# A minibinder interface on a DUF2017 family protein

The target is a DUF2017 family protein from Verrucomicrobiales, possibly a single domain of it. Its site is mostly helical, running from R41 and W55 across Y103, N107 and R110 to L152 and the terminal M156 and R157.

Target sequence: MKAMPTLEGGLRIDTEDASDWELLRSIIVDANGTRKDLASRLGGLISEEAGAEDWQEYVVPDLREAFQDELAQVGASIESAVFEADGQAGPIWITPEDASPWYSALNQARLSIEEQFHFGPSETIDLTELTPERRAAFIRSKFYCAIQGLLLEYVMR

The starting binder has 63 residues in three helices: SMKEIIQKIQKLIDEGNYDEAAKVVLDAMKEAHKKSDSSTEPLSLFLLIFQAIQKRIKKKKKQ

This is the structural model for those sequences.
């Protein structure tokens, strides 16, 4: 799997086989796996910061709907690209307009992995001591983080 | 700290300097991404702030 910036200010991800498509689909699978929804967690975090006393009542419900819409949008983009490639090697495009939904979906997936596995900072992780399930989840989380880094560097303006 | 960054962003928004506020948020996201990839909640907060600022920039340009 390769990812590179486009001349239009977006990102192109080139899949090489069906396992690359499954890795992209895992963004949505992981994001839907959280035990607490992200909107409620952000509401709690922001309420602890200055000036956000009414956040839970007025903002959190809209955030929840927005996050669900962003997951649906990213999921639909992945399935559309899979369909166009007949499940084989093929591209998926992230336009500048798509960058925020993709970043949000990746962040939700990473949060779900952290809640389930409790890895902590990456520099404290010894991959040789992880079970196969934990190692696979860690690798997915690092992949999500890498895509987020490309979006920040090349696409989000 | 996160509080200091949020206060700086709020000051720029209050001054009507939306372009600089957006740049400060984006820079904060880049720094958080480099130094703590296990800290997903601050990134989600900054993304929401960035989106809100961009909406205000777009609204201002249409007026």

All structures and effects here come from computational prediction, and none has been confirmed by experiment. Each mutant is built on the running best and compared with it, and substitutions always refer to the binder.

## The loop and its flanking helices

S38N is predicted to be tolerated, with no real change in rank. In the loop before helix 3, serine grazes target R110 and P121, and asparagine grazes only R110. Neither engages much, and the serine stays.

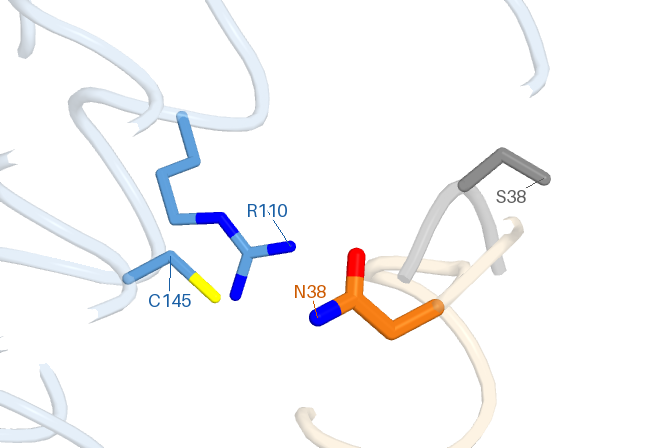
S38N near target R110 and C145, with the old binder overlaid on the new pose, the old side chain gray, the new one orange and target residues blue. Throughout, dashed lines are the polar contacts of just the one model drawn; the text follows the consensus of the predictions, so the two can differ.

K30R, in helix 2, ranks far higher and becomes the running best. Arginine keeps the lysine's packing on target L152 and adds a hydrogen bond to its backbone. Binder M2, T40 and L45 also gain packing, so the benefit may reflect better overall seating as well as the new bond.

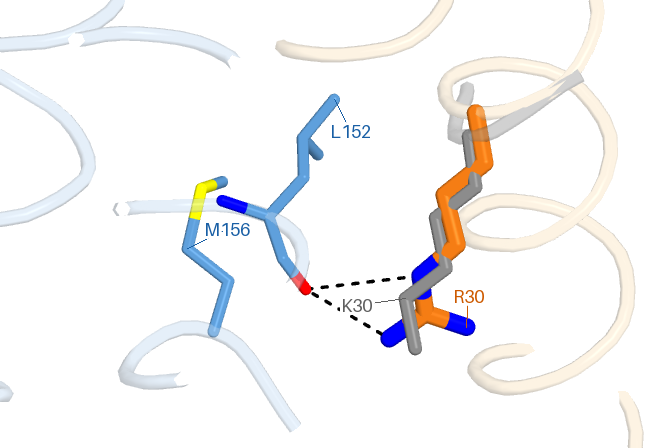
K30R with target L152 and M156.

I49V is predicted to be strongly damaging and is dropped. Both side chains pack on target W55 from helix 3, but binder T40 loses its contacts with target N107, and binder L45 leaves target L45. Removing one carbon perhaps loosens the whole helix.

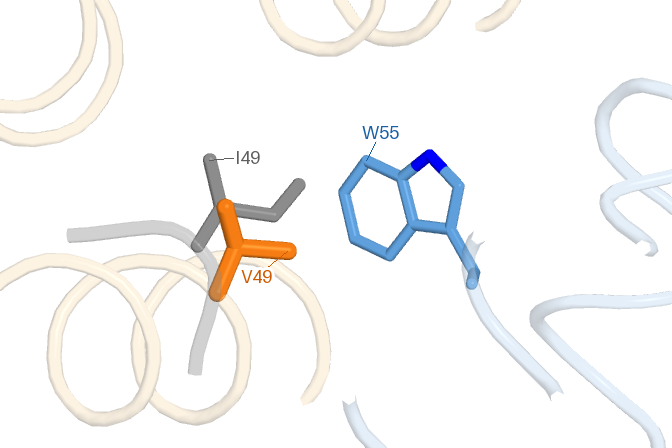
I49V against target W55.

T40N/L47I, also in helix 3, ranks lower and is not kept. Threonine packs on target N107 and R110 and bonds to N107 through its backbone, whereas asparagine only brushes E114 and G120. Isoleucine keeps the leucine's contact with target Y103 but trades S100 and S104 for N107. The pose shifts, and neither substitution can be blamed alone.

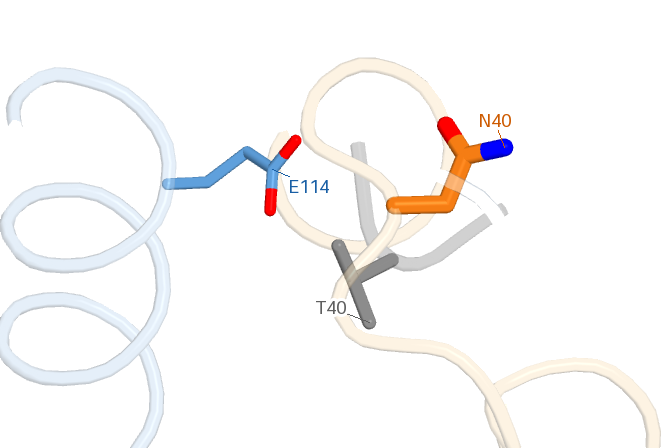
T40N near target E114, with the old binder overlaid on the new pose.

## Helix 1

With M2L, predicted affinity is lower, so methionine stays. It packs on target L45 and E49, while leucine finds no stable contact. The longer, flexible side chain probably reaches a surface the branched one cannot.

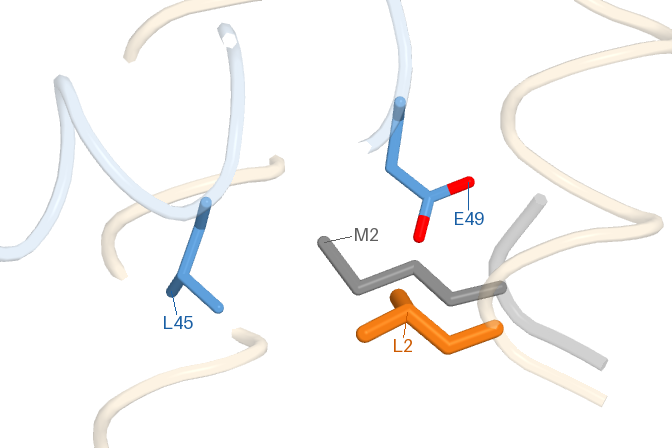
M2L with target L45 and E49.

K3I is computed to be highly unfavorable and is discarded. Lysine only skims target E48 and E49, yet the mutant cannot be placed with confidence. Positive charge may matter beside these glutamates, though such light contacts do not explain so large a loss.

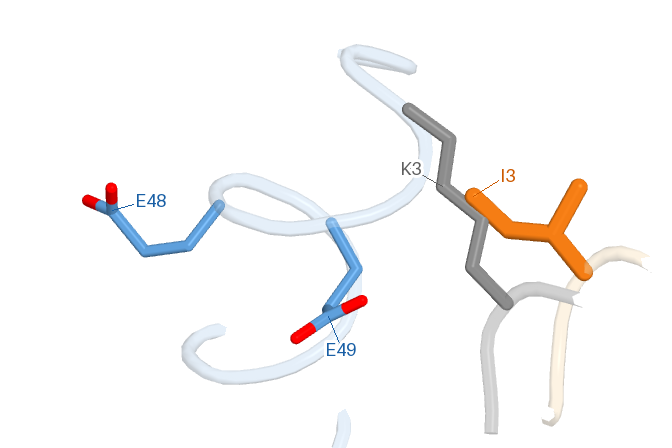
K3I near target E48 and E49.

## Helices 2 and 3 along the site

The predicted effect of E41V is negative, and the running best stands. In helix 3, glutamate packs on target R41 and forms a salt bridge with it. Valine cannot pair with that charge and only grazes R41 and nearby leucines, apparently too little to compensate.

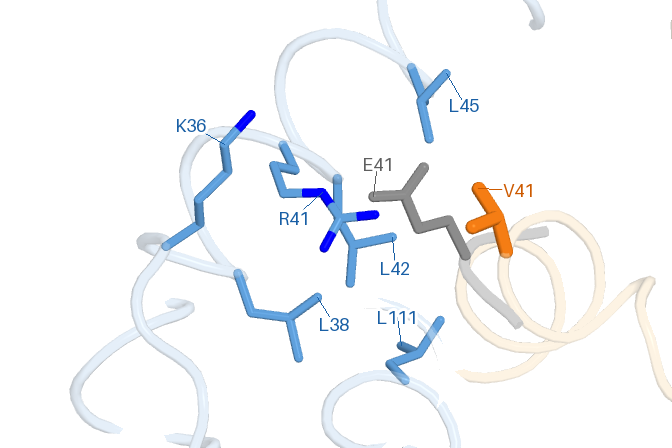
E41V with target R41 and neighbors including L42, L45 and L111.

H33R ranks lower and is set aside. From helix 2, histidine packs on target C145, Q148, G149 and L152 and bonds to the backbones of C145 and G149. Arginine keeps only the C145 bond and L152 packing, and brings positive charge close to target R110. Poorer fit and repulsion plausibly outweigh the bonds binder D37 gains to target R110 and S122.

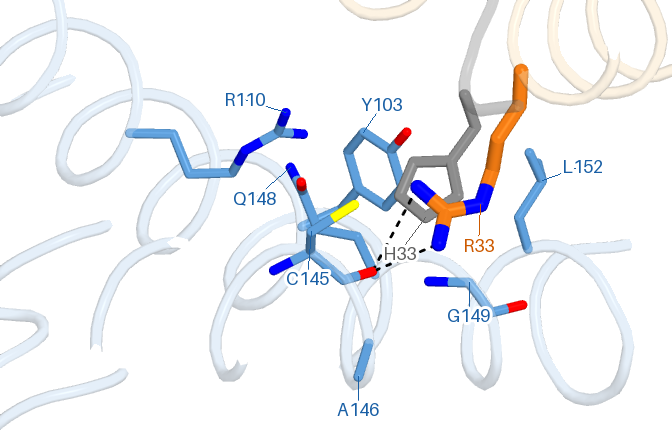
H33R with target R110, C145, Q148, G149, L152 and neighbors.

S44Q is predicted to be advantageous and is carried forward. In helix 3, serine packs on target L42 and hydrogen-bonds to N107. Glutamine keeps both, adds packing on L38 and F67, and bonds to S104. Its length seems to fill spare room while its amide satisfies polar partners.

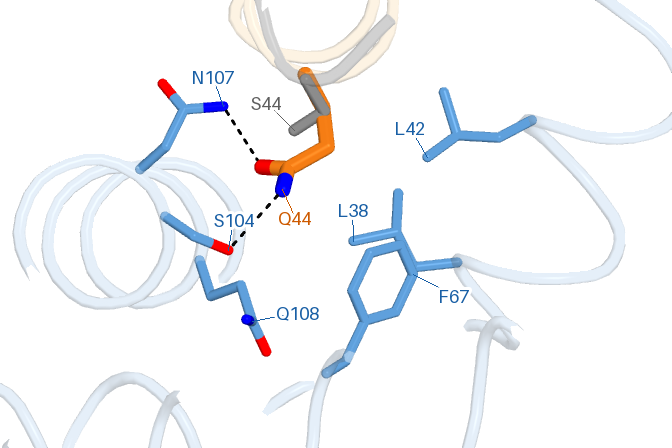
S44Q among target L38, L42, F67, S104, N107 and Q108.

T40L ranks higher and joins the running best. Leucine keeps the backbone bond to target N107 and the packing on R110 and L111, but gives up threonine's packing and hydrogen bond with E114. A larger nonpolar group may better suit L111 and the hydrocarbon stem of R110.

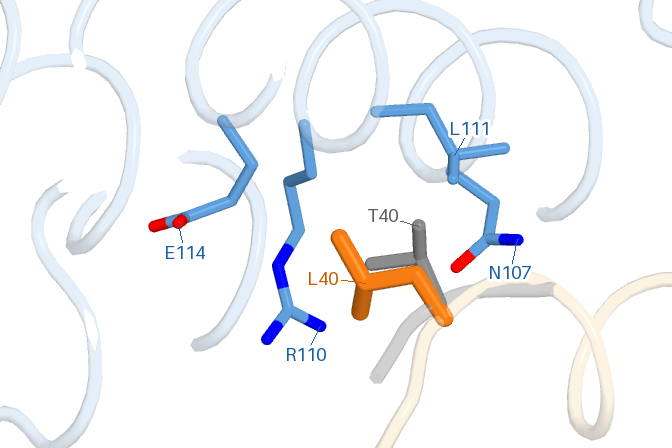
T40L with target N107, R110, L111 and E114.

I49R/A52F ranks far lower and is rejected. Arginine loses isoleucine's packing on target W55, and phenylalanine, like the alanine before it, makes no lasting contact. The pose shifts. Together with I49V, this suggests that W55 needs a well-fitted hydrophobic partner, although A52F may share the blame.

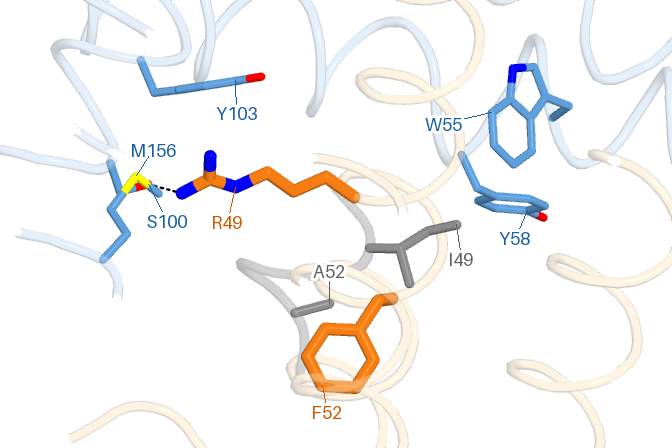
I49R/A52F with target W55, Y58, S100, Y103 and M156.

## The loop and the face toward target R157

For R30D/D37N, predicted affinity is higher, and both substitutions are retained. Aspartate gives up arginine's bond to the target L152 backbone and makes little contact, but removes a positive charge near target R157, which now forms a salt bridge with binder D27. In the loop, D37 only brushes target P121, whereas asparagine bonds to R110, E114 and the G120 backbone. The two effects cannot be separated, but the arginine is evidently dispensable in this setting.

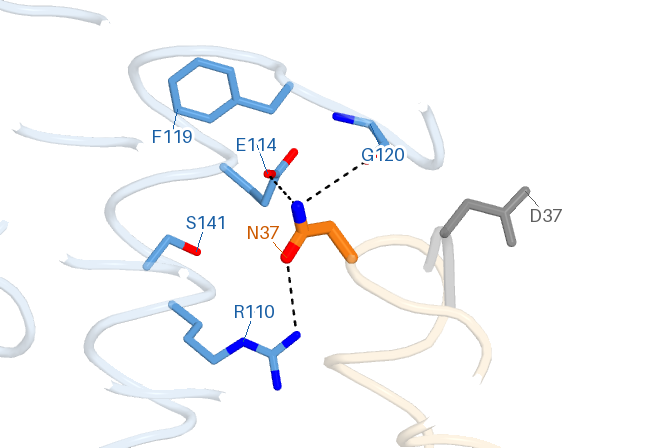
D37N with target R110, E114, F119, G120 and S141, the old binder overlaid on the new pose.

S36G is computed to be neutral, and serine remains. This loop residue lightly touches target R110 and G120, and glycine still skims R110, so there seems little to lose.

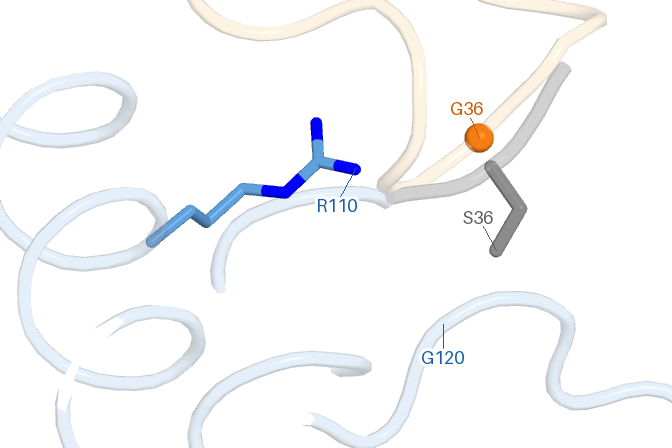
S36G near target R110 and G120.

The predicted effect of L26K is strongly negative, so it is not adopted. Leucine in helix 2 packs on target M156 and R157, while the mutant yields no reliable pose. Lysine probably both spoils a hydrophobic contact and repels R157.

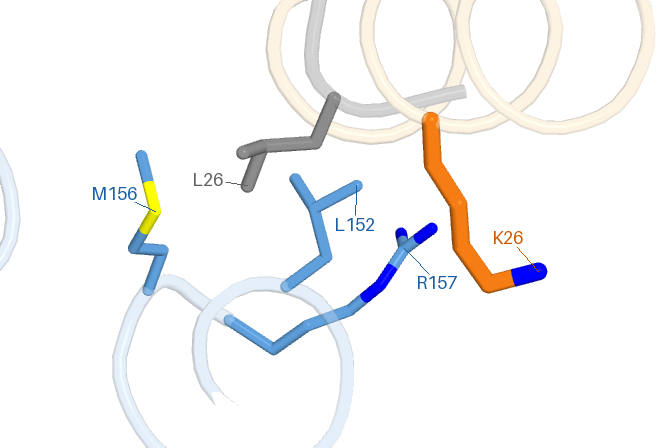
L26K with target L152, M156 and R157, the mutant overlaid on the earlier design's pose.

## The helical faces near target L63 and M156

E41A/L48Y is computed to be unfavorable and is left behind. Alanine loses the salt bridge to target R41. Tyrosine extends leucine's packing on target L63 to V60, F67 and E70 and bonds to E70, while binder K3 and I6 lose contacts with target E49 and A50. Given E41V, the missing salt bridge is a likely cost, and the tyrosine's own effect remains unknown.

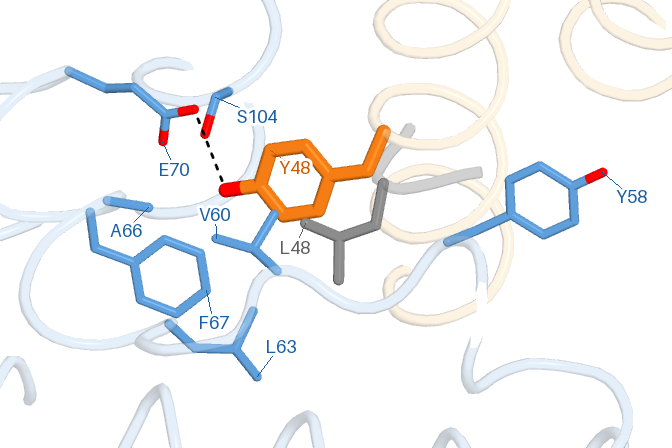
L48Y with target V60, L63, F67, E70 and neighbors.

A22K ranks about level, leaving the running best unchanged. Alanine in helix 2 has no persistent contact, and lysine merely brushes target M156 and R157. The position is probably too peripheral for its charge to matter.

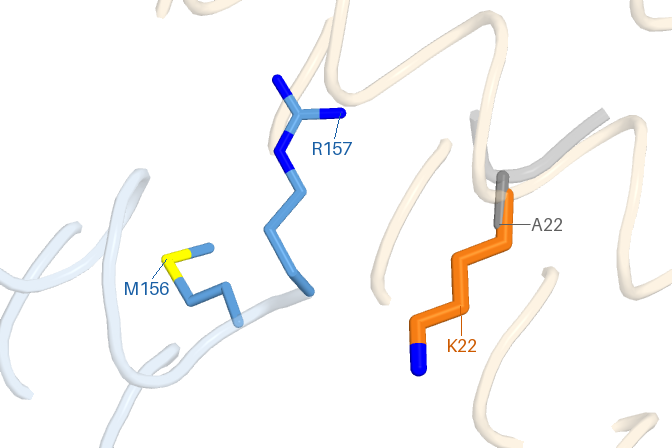
A22K near target M156 and R157.

## The complete interface

The best design carries K30D/D37N/T40L/S44Q, ranks far above the start and has a confidently predicted interface.

Final sequence: SMKEIIQKIQKLIDEGNYDEAAKVVLDAMDEAHKKSNSSLEPLQLFLLIFQAIQKRIKKKKKQ

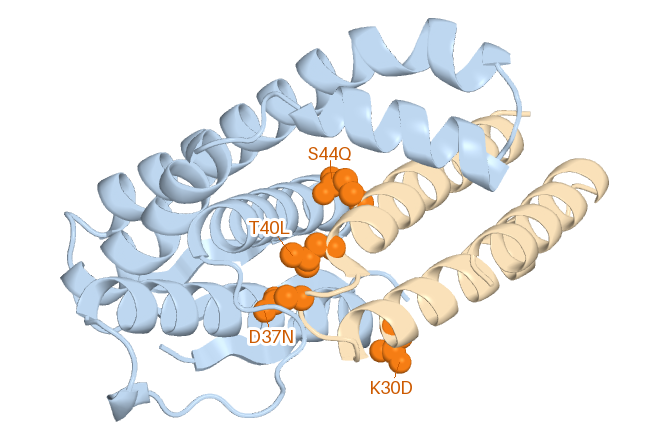
The final complex, with the target pale blue, the binder pale orange and side chains that differ from the start as orange spheres.

The predictions favor closely fitted hydrophobic side chains on all three binder helices: methionine at 2 for target L45 and E49, leucine at 26 for M156, leucine at 40 for R110 and L111, and isoleucine at 49, which meets W55 in earlier poses though it is not a firm contact in the final one.

Among polar binder residues, they favor histidine at 33 against target C145 to L152, glutamate at 41 for target R41, glutamine at 44 for S104 and N107, and keeping lysine at 3 beside E49. Asparagine at 37, bonded to target R110 and E114, is supported only together with aspartate at 30.

They weigh against positive charge at binder 26 or 33, near target arginines, against shortening the side chain at 49, and against removing the acid at 41. Binder positions 22, 36 and 38 tolerate the substitutions tried, without predicted gain.